# Fitting a helical minibinder to the ribonuclease VapC

How can a helix settle onto a surface where oily side chains lie among histidines, serines and acids? Covering the nonpolar groups frees ordered water, but covering a polar group costs it hydrogen bonds that may go unreplaced. This is the problem a 94-residue minibinder faces on its target, the ribonuclease VapC from Pseudomonadota. All structures and binding effects here are a model's informed guesses, and none has been measured.

The target sequence: MRALLDINVLIALHDGDHVHHQRAALWFESNIVHGWASCPLTQNGCLRIMSQPGYSSPQPLAVLVSMLHGSTTTAFHMLWSDDISLLDAKYFHHTHMHSHGQLTDLYLLALAVKNGGRLVSFDQRIPLSAVHGARAEHLVKL

The starting binder: SSSSAFEERIRRGLRAAREALERVAAEAEEDDDGDDESLARRMARPIRRLLAEFLAELREAGASSSEIELVIELFDFMLFLYFFIYRLRRRRRR

The predicted pose of the binder on its target:
């Protein structure tokens, strides 16, 4: 299944000094044969965080845009549209959504399920029951 | 299946590519006078060599045209990604 990298995994892959760089890079290397994905939310989040003056290794936006553009213009990458809403009961069990801090990860999980792929995240506590049709195979915990 | 064997060959090739790039990056860090063009040439050389060897192996194993194109793109991606990672790391450390 094609792998959607969450914002933090995408950052870790592209920053060689990130504490989790090696975990992201080695997982990516072993799984790239199945393809990977990004969406506007993950691309924009990556750019925003890595360009902030408070980031550990901030970079100019133009440099980060060039980097991410190069990483996403290959045949094994697919851009997935941000075409679902957290408000939609078709995709979410709202009564199982208990943590405001996980809303982005739940959105990305639902996007991955909709596209027949999987979400890759460092978060060990993403609740599958909050997303309709989500199974263990749809989530990779690094 | 043949698909599983092809995937395992790709993983082996990508591991070799990453290890070669790591060695070049470590050597380049010892050379404080290196610039971006020098780093790019030093990284590209072993990748081109490894790719040529790996493509020969895949062709002998009967890989299709689309499989060959995928491998070329994967090696180009590895070179692109690691060049940016190490180029930025070197500039930061200076």
């Amino acid at each position: 299944m094609r792998a959607l990298l969450d914002i933090n995994v995408l950052i870790a892959l592209h920053d060689g000094d990130h504490v989790h760089h090696q975990r992201a890079a080695l997982w990516f290397e072993s799984n790239i044969v199945h393809g990977w994905a990004s969406c506007p939310l993950t691309q924009n989040g990556c750019l925003r965080i890595m360009s902030q003056p408070g980031y550990s290794s901030p970079q100019p936006l133009a440099v980060l845009v060039s980097m991410l553009h190069g990483s996403t213009t290959t045949a094994f990458h697919m851009l997935w549209s941000d075409d679902i809403s957290l408000l939609d009961a078709k995709y979410f069990h709202h009564t199982h959504m208990h943590s405001h801090g996980q809303l982005t990860d739940l959105y990305l999980l639902a996007l991955a399920v909709k596209n027949g792929g999987r979400l890759v995240s460092f978060d060990q506590r993403i609740p599958l029951s909050a997303v309709h049709g989500a199974r263990a195979e749809h989530l990779v915990k690094l | 299946s043949s698909s599983s064997a092809f995937e395992e060959r790709i993983r082996r090739g990508l591991r070799a590519a990453r290890e070669a790039l790591e060695r070049v990056a470590a050597e380049a860090e010892e050379d404080d006078d290196g610039d971006d063009e020098s780093l790019a040439r030093r990284m590209a050389r072993p990748i081109r060599r490894l790719l040529a060897e790996f493509l020969a192996e895949l062709r002998e194993a009967g890989a299709s045209s689309s499989e060959i194109e995928l491998v070329i793109e994967l090696f180009d991606f590895m070179l692109f990604l690691y060049f940016f990672i190490y180029r930025l790391r070197r500039r930061r450390r200076r």

The binder's first helix lies against target residues Leu26 to His34. Its third helix runs from the target's Phe76, past Phe28 and Met67, to Asp17. Below, residues belong to the binder unless assigned to the target, and each mutant is compared with the parent sequence, meaning the best design so far.

1. Does the R11L, L70I, E73D mutant bind less well than the parent sequence? Yes, it is predicted to, and it is set aside. In the first helix, Leu11 still touches target Ser30 but cannot make arginine's hydrogen bonds to the target's Ser30 backbone and His34. In the third, Ile70 loses contact with target Phe76, while the shorter Asp73 rests on that ring and gives up a hydrogen bond to the backbone of target Ala75. The cost cannot be assigned to one edit.

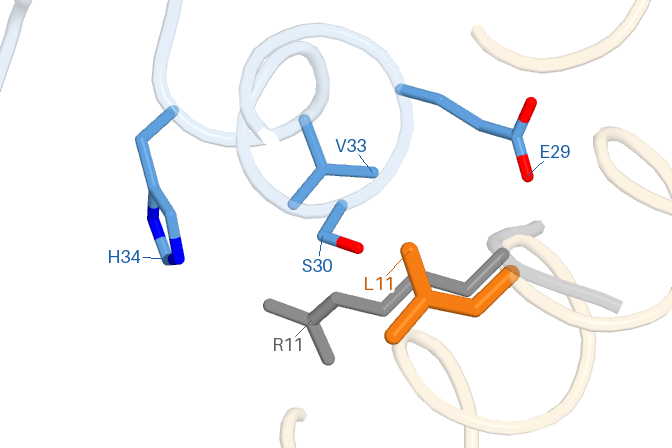
R11L beside target Ser30 and His34, with the old side chain in gray, the new one in orange and target residues in blue. Only one of the repeated predictions is pictured each time, with dashes for its possible hydrogen bonds; some don't hold up in repeat predictions, and the text doesn't count them.

2. Does M78F raise, lower or preserve binding? It raises predicted binding, and this mutant becomes the parent sequence. Met78, in the third helix, has no steady partner, whereas Phe78 lies against target Glu29. The broad, rigid ring probably covers this surface better, enough to offset the lost hydrogen bonds from Arg11 to target His34 and from Glu73 to target Ala75.

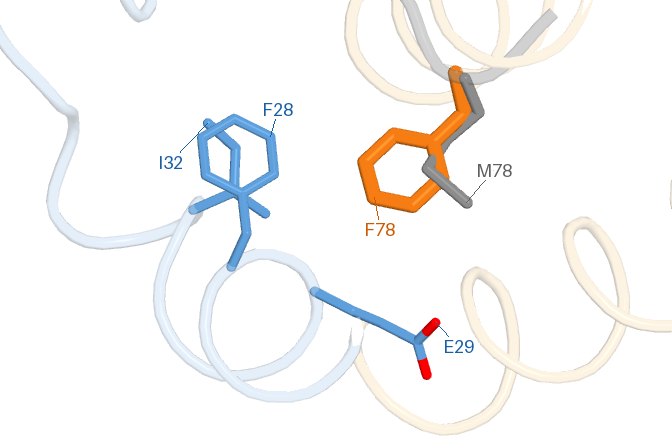
M78F with target Phe28, Glu29 and Ile32.

3. Is the L14F, R15S, F77Y, R89Y mutant affinity-enhancing, affinity-reducing or neutral? It is computed to be strongly affinity-reducing, and is dropped. Phe14 only grazes the target, as leucine does, and Ser15 loses a faint contact with target Glu29. Tyr77 adds hydrogen bonds to the target's Trp36 and Ser71 backbone. Tyr89 lies along a target loop but forfeits arginine's salt bridge to target Asp17 and hydrogen bond to target Gly16. Removing positive charges near target acids may outweigh the gains.

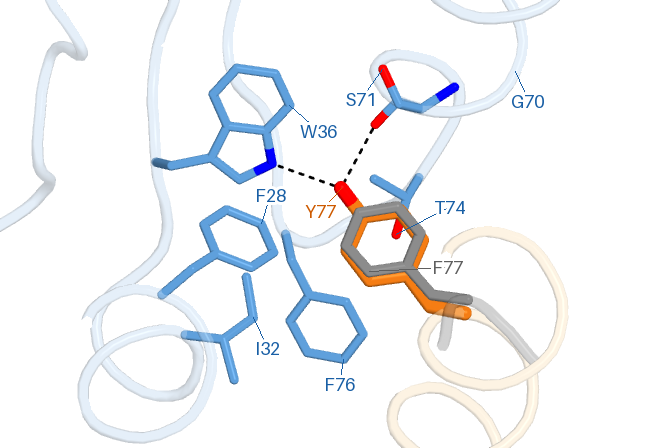
F77Y among target Phe28, Ile32, Trp36 and Ser71.

4. True or false: do R18Q, F80I and R89H together make a weaker binder? True, a far weaker one in the prediction, so the parent sequence stays. There, Arg18 and Arg89 pair with the target's Glu29 and Asp17, and Phe80 covers target Gly70. Glutamine and a mostly uncharged histidine would replace those charges poorly, but the mutant cannot be placed reliably on the target, so its contacts are unknown.

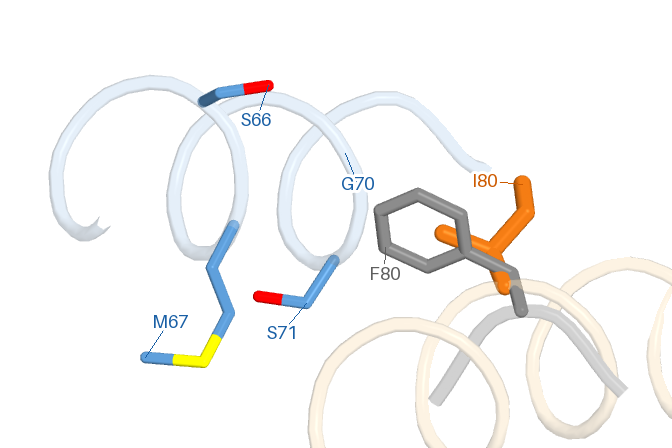
F80I near target Ser66, Met67, Gly70 and Ser71.

5. Does the R15K, E73F, F78Y, L81V mutant bind less well? Yes, modelled binding is much poorer, and the edits are discarded. In the parent sequence, Glu73 meets target Phe76, Phe78 meets target Glu29, and Arg15 and Leu81 make only light contact. No trustworthy bound arrangement emerges for the mutant, so this comparison cannot say which change matters.

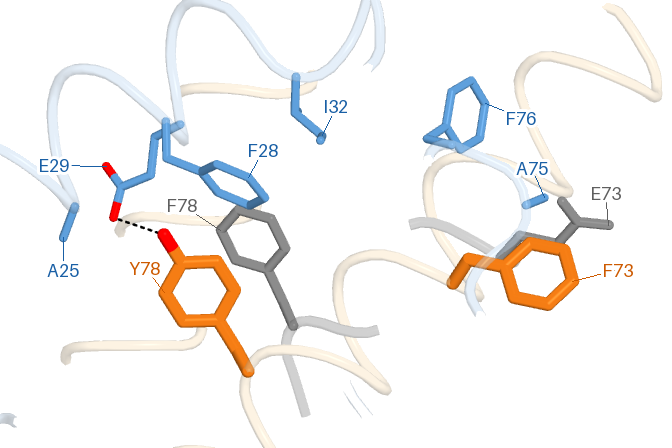
E73F and F78Y with target Phe28, Glu29, Ala75 and Phe76.

6. Do F78R, F80Y and L88M raise, lower or preserve binding? They sharply lower predicted binding and are not kept. Arg78 forms a salt bridge with target Glu29, Tyr80 adds hydrogen bonds to the target backbone at Ser66 and Met67, and Met88 touches target Gln59 as leucine does. Losing the useful ring at 78 is a plausible cause, since new polar bonds must first repay the cost of shedding water.

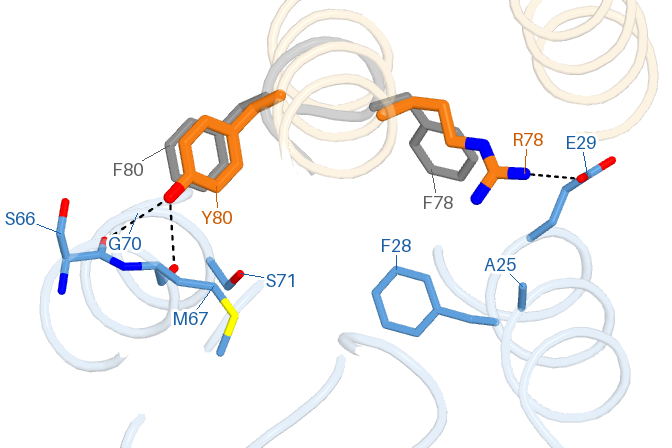
F80Y and F78R with target Glu29, Ser66, Met67 and Gly70.

7. How would you class the E73R, F84L, L88W, R93A mutant: enhancing, reducing or neutral? Its computed affinity is greatly reduced, and it is rejected. Arg73 still meets target Phe76, Leu84 still meets target Met67, and Trp88 adds a hydrogen bond to target Gln59 and contact with target Val63. Ala93 loses only a glancing touch on target Asp17. These contacts do not explain so large a fall.

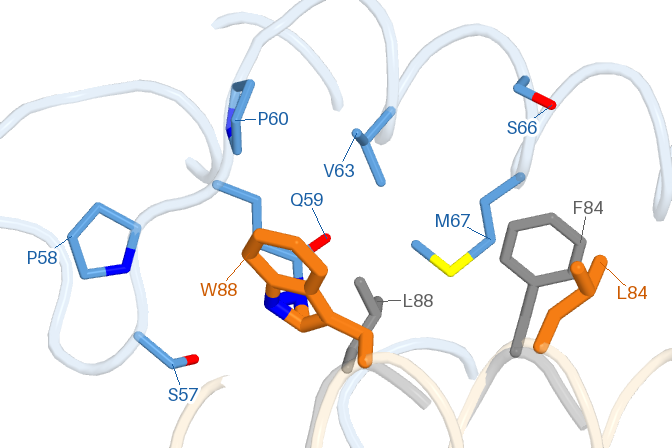
L88W and F84L beside target Gln59, Val63 and Met67.

8. Is it true that E7Y, L14G and L74F weaken the binder? It is: expected binding falls steeply, leaving the parent sequence in place. Tyr7 keeps the contact with target Val33, and Phe74 those with target Ile32 and Phe76, while Gly14 loses a slight touch on target Ile32. With so little lost, the cause is unclear. Glycine may loosen the first helix, or the ring at 74 may fit awkwardly.

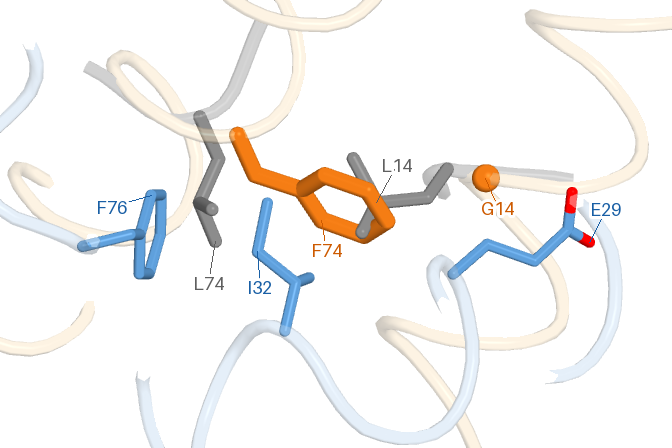
L74F and L14G with target Glu29, Ile32 and Phe76.

9. Does F77A bind less well than the parent sequence? Yes, according to the prediction, so Phe77 stays. Its ring reaches the target's Phe28, Ser71 and Thr74, whereas alanine's methyl group reaches only the last of these. Nearby binder leucines pick up contacts, but apparently cannot make up for the space left empty.

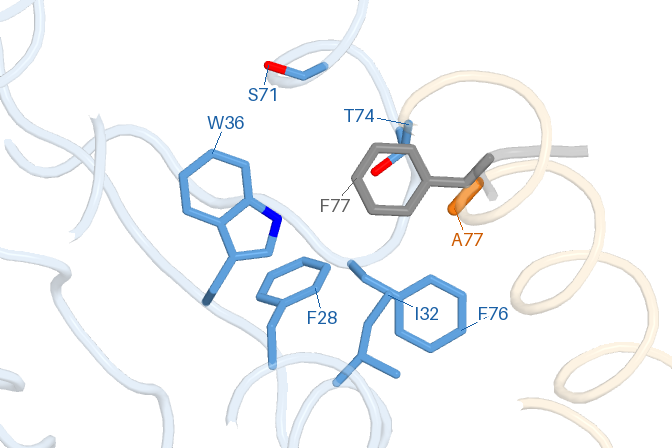
F77A among target Phe28, Ser71 and Thr74.

10. Does R91N raise, lower or preserve binding? It roughly preserves modelled binding and is not carried forward. Arg91, near the end of the third helix, only brushes target Gln59 and Val63, and Asn91 has no lasting contact. In this parent sequence there seems to be little to lose here.

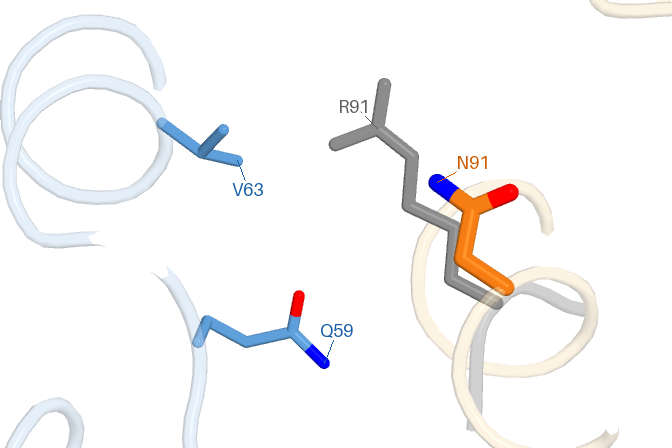
R91N near target Gln59 and Val63.

11. Is R11V affinity-enhancing, affinity-reducing or neutral? It is predicted to be about neutral, and the parent sequence is unchanged. Valine still rests on target Ser30 but lacks arginine's hydrogen bond to that residue's backbone. The bond seems to be worth little, perhaps because water can replace it.

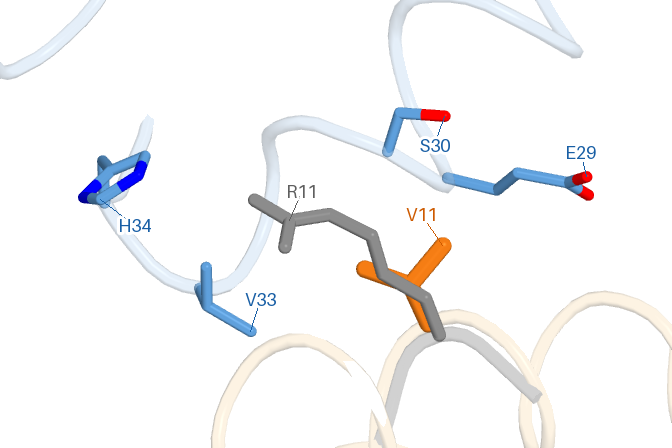
R11V beside target Ser30, Val33 and His34.

12. True or false: is the E7H, L74K, F84V mutant a weaker binder? True, it is computed to be much weaker, and is abandoned. The original side chains cover nonpolar target residues: Glu7 lies on target Val33, Leu74 on target Ile32 and Phe76, and Phe84 on target Met67. The mutant has no dependable placement to inspect. A charge at the oily position 74 and lost bulk at 84 are both reasonable suspects.

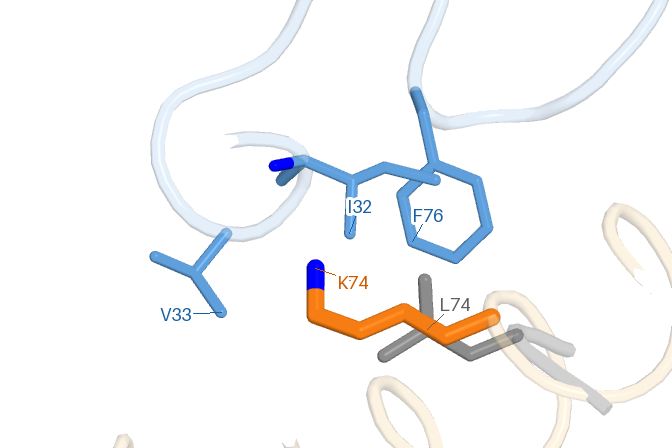
L74K with target Ile32, Val33 and Phe76.

13. Does L81V alone bind less well? Yes, far less well in the model, so Leu81 is retained. This leucine, in the third helix, only lightly touches the target's Leu13, His14, Phe28 and Ser71, yet with valine no convincing complex forms. Valine is shorter and branches next to the backbone, so it may both fall short of the target and suit the helix less. This edit could be enough to explain mutant 5.

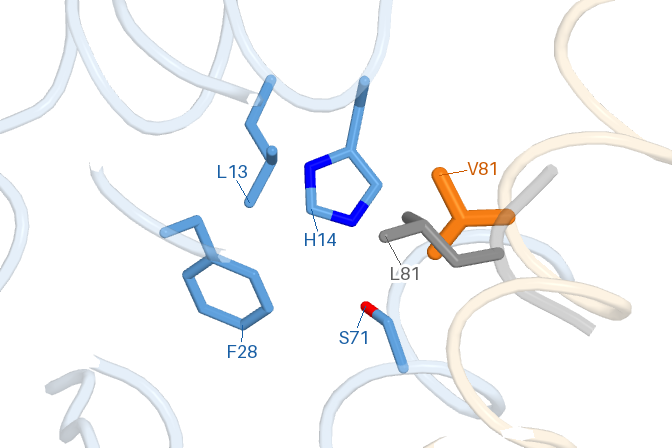
L81V among target Leu13, His14, Phe28 and Ser71.

14. Will F77Q raise, lower or preserve binding? It lowers predicted binding greatly and is dropped. Glutamine makes hydrogen bonds to the target's Thr74 and Ser71 backbone and touches target Ile32, but loses the ring's contact with target Phe28. Together with F77A, this suggests that the site favors aromatic bulk, which hydrogen bonds alone do not replace.

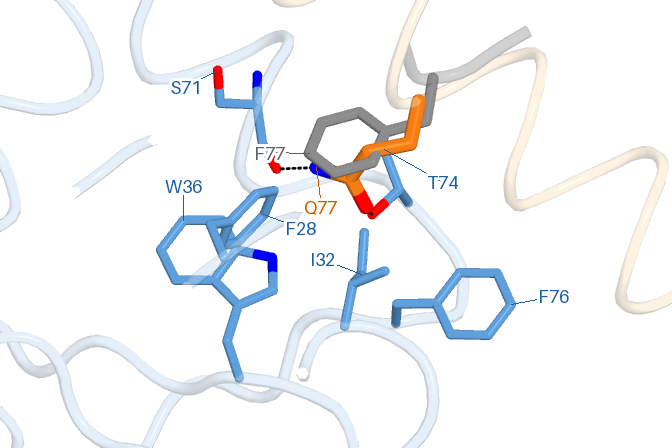
F77Q with target Phe28, Ile32, Ser71 and Thr74.

15. Which class fits the I10V, R11V, A26D, F77Y mutant: enhancing, reducing or neutral? It is modelled as affinity-enhancing and becomes the parent sequence. Tyr77 keeps the ring's contacts, adds target Ile32 and Phe76, and hydrogen bonds to the target's Trp36 and Ser71 backbone. Val10 and Val11 stay on target Val33 and Ser30, and position 26 remains out of contact. Elsewhere, Glu22 gains a hydrogen bond to target Gln22, and Arg89 loses its salt bridge. Tyrosine is an appealing explanation, but it is never tested alone and does not rescue mutant 3.

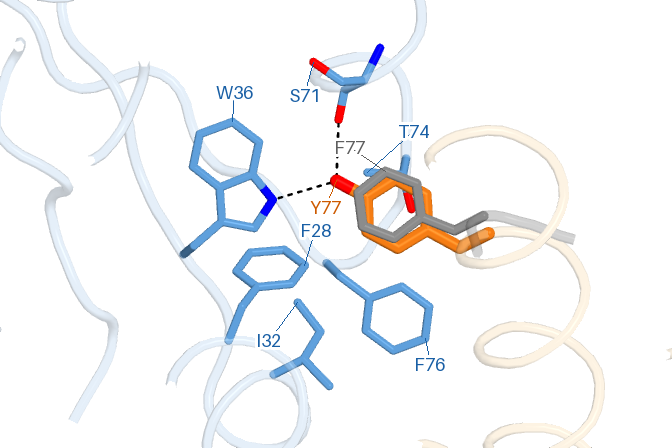
F77Y among target Phe28, Trp36, Ser71 and Phe76.

16. Is it true that L81I, I85V, L88V and R89Q make the binder weaker? Yes, much weaker by prediction, and none is kept. Ile81 still meets target Phe28, Val85 still meets target His14, and Gln89 gains a hydrogen bond to target Asp17. Val88 keeps target Gln59 but no longer reaches target Met67. The contacts change little, though shorter or differently branched side chains may fit less snugly, echoing L81V.

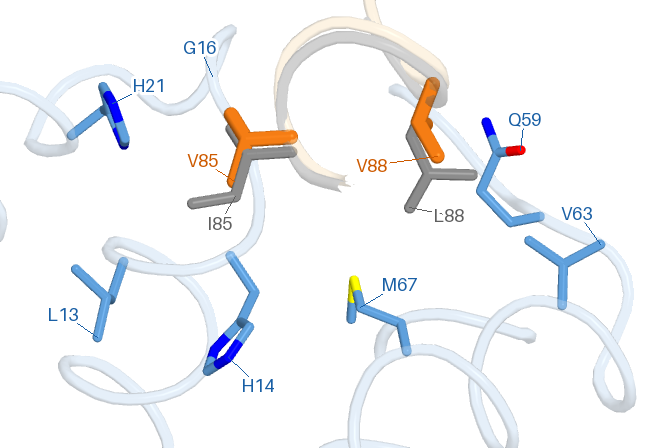
I85V and L88V with target His14, Gln59 and Met67.

17. Does V24I bind less well than the parent sequence? No, it is expected to bind about as well, and Val24 stays. Neither side chain at this first-helix position makes steady contact with the target, so the extra carbon presumably matters little. A new contact between Leu88 and target Val63 brings no clear benefit.

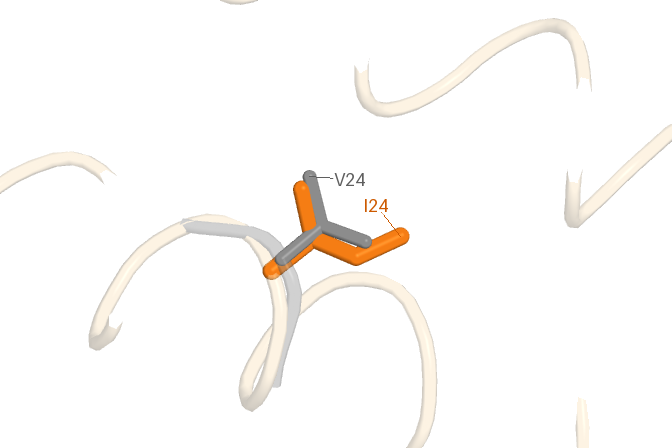
V24I, with no target residue close enough to be drawn.

18. Do E19I, F80E and R92S raise, lower or preserve binding? They raise computed binding, and all are adopted. Position 19 stays out of contact. Glu80 only skims target Gly70, which Phe84 now covers. Ser92 exchanges arginine's salt bridge to target Asp17 and contact with target Ser57 for a hydrogen bond to target Gln59, and Arg91 now engages target Gln59 and Val63. The end of the helix may sit better, but no single edit can take the credit.

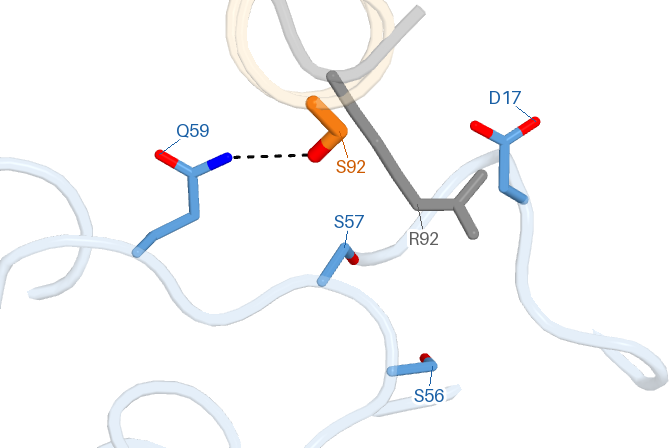
R92S near target Asp17, Ser57 and Gln59.

This last mutant is the best design overall and is predicted to bind far better than the start. It carries I10V, R11V, E19I, A26D, F77Y, M78F, F80E and R92S.

The final binder: SSSSAFEERVVRGLRAARIALERVADEAEEDDDGDDESLARRMARPIRRLLAEFLAELREAGASSSEIELVIELFDYFLELYFFIYRLRRRSRR

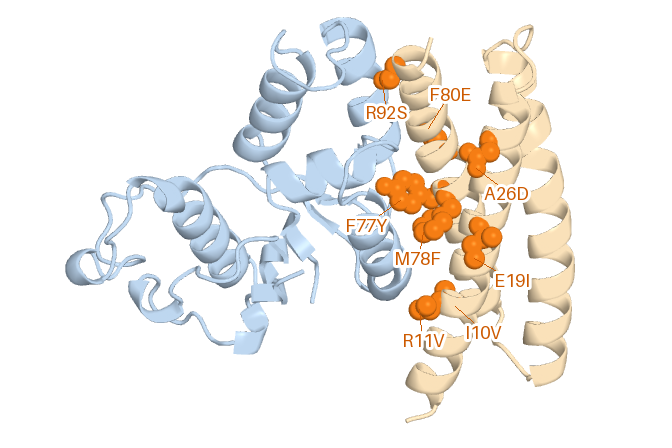
The whole final complex, with the target in pale blue, the binder in pale orange and side chains that differ from the start as orange spheres.

What, then, does this target want? The predictions favor a third helix with large, mostly nonpolar side chains along one face. Position 77 calls for an aromatic ring against target Phe28, and tyrosine there can also bond to target Trp36 and Ser71. Phenylalanine suits position 78, where it finally covers target Phe28, Glu29 and Ile32, and position 81 favors leucine. Single edits support the rings at 77 and 78 and the leucine at 81. Combined edits suggest, less firmly, keeping Leu74, Phe84, Ile85 and Leu88.

Around this core, the favored design places Arg15 and Arg18 against target Glu29, Arg89 and Arg93 near target Asp17, and Arg91 and Ser92 on target Gln59. It does without arginine at 11 or a ring at 80. The predictions argue against shrinking the core side chains, putting valine at 81, or trading the rings at 77 and 78 for flexible polar or charged groups, even when those offer a new hydrogen bond or salt bridge.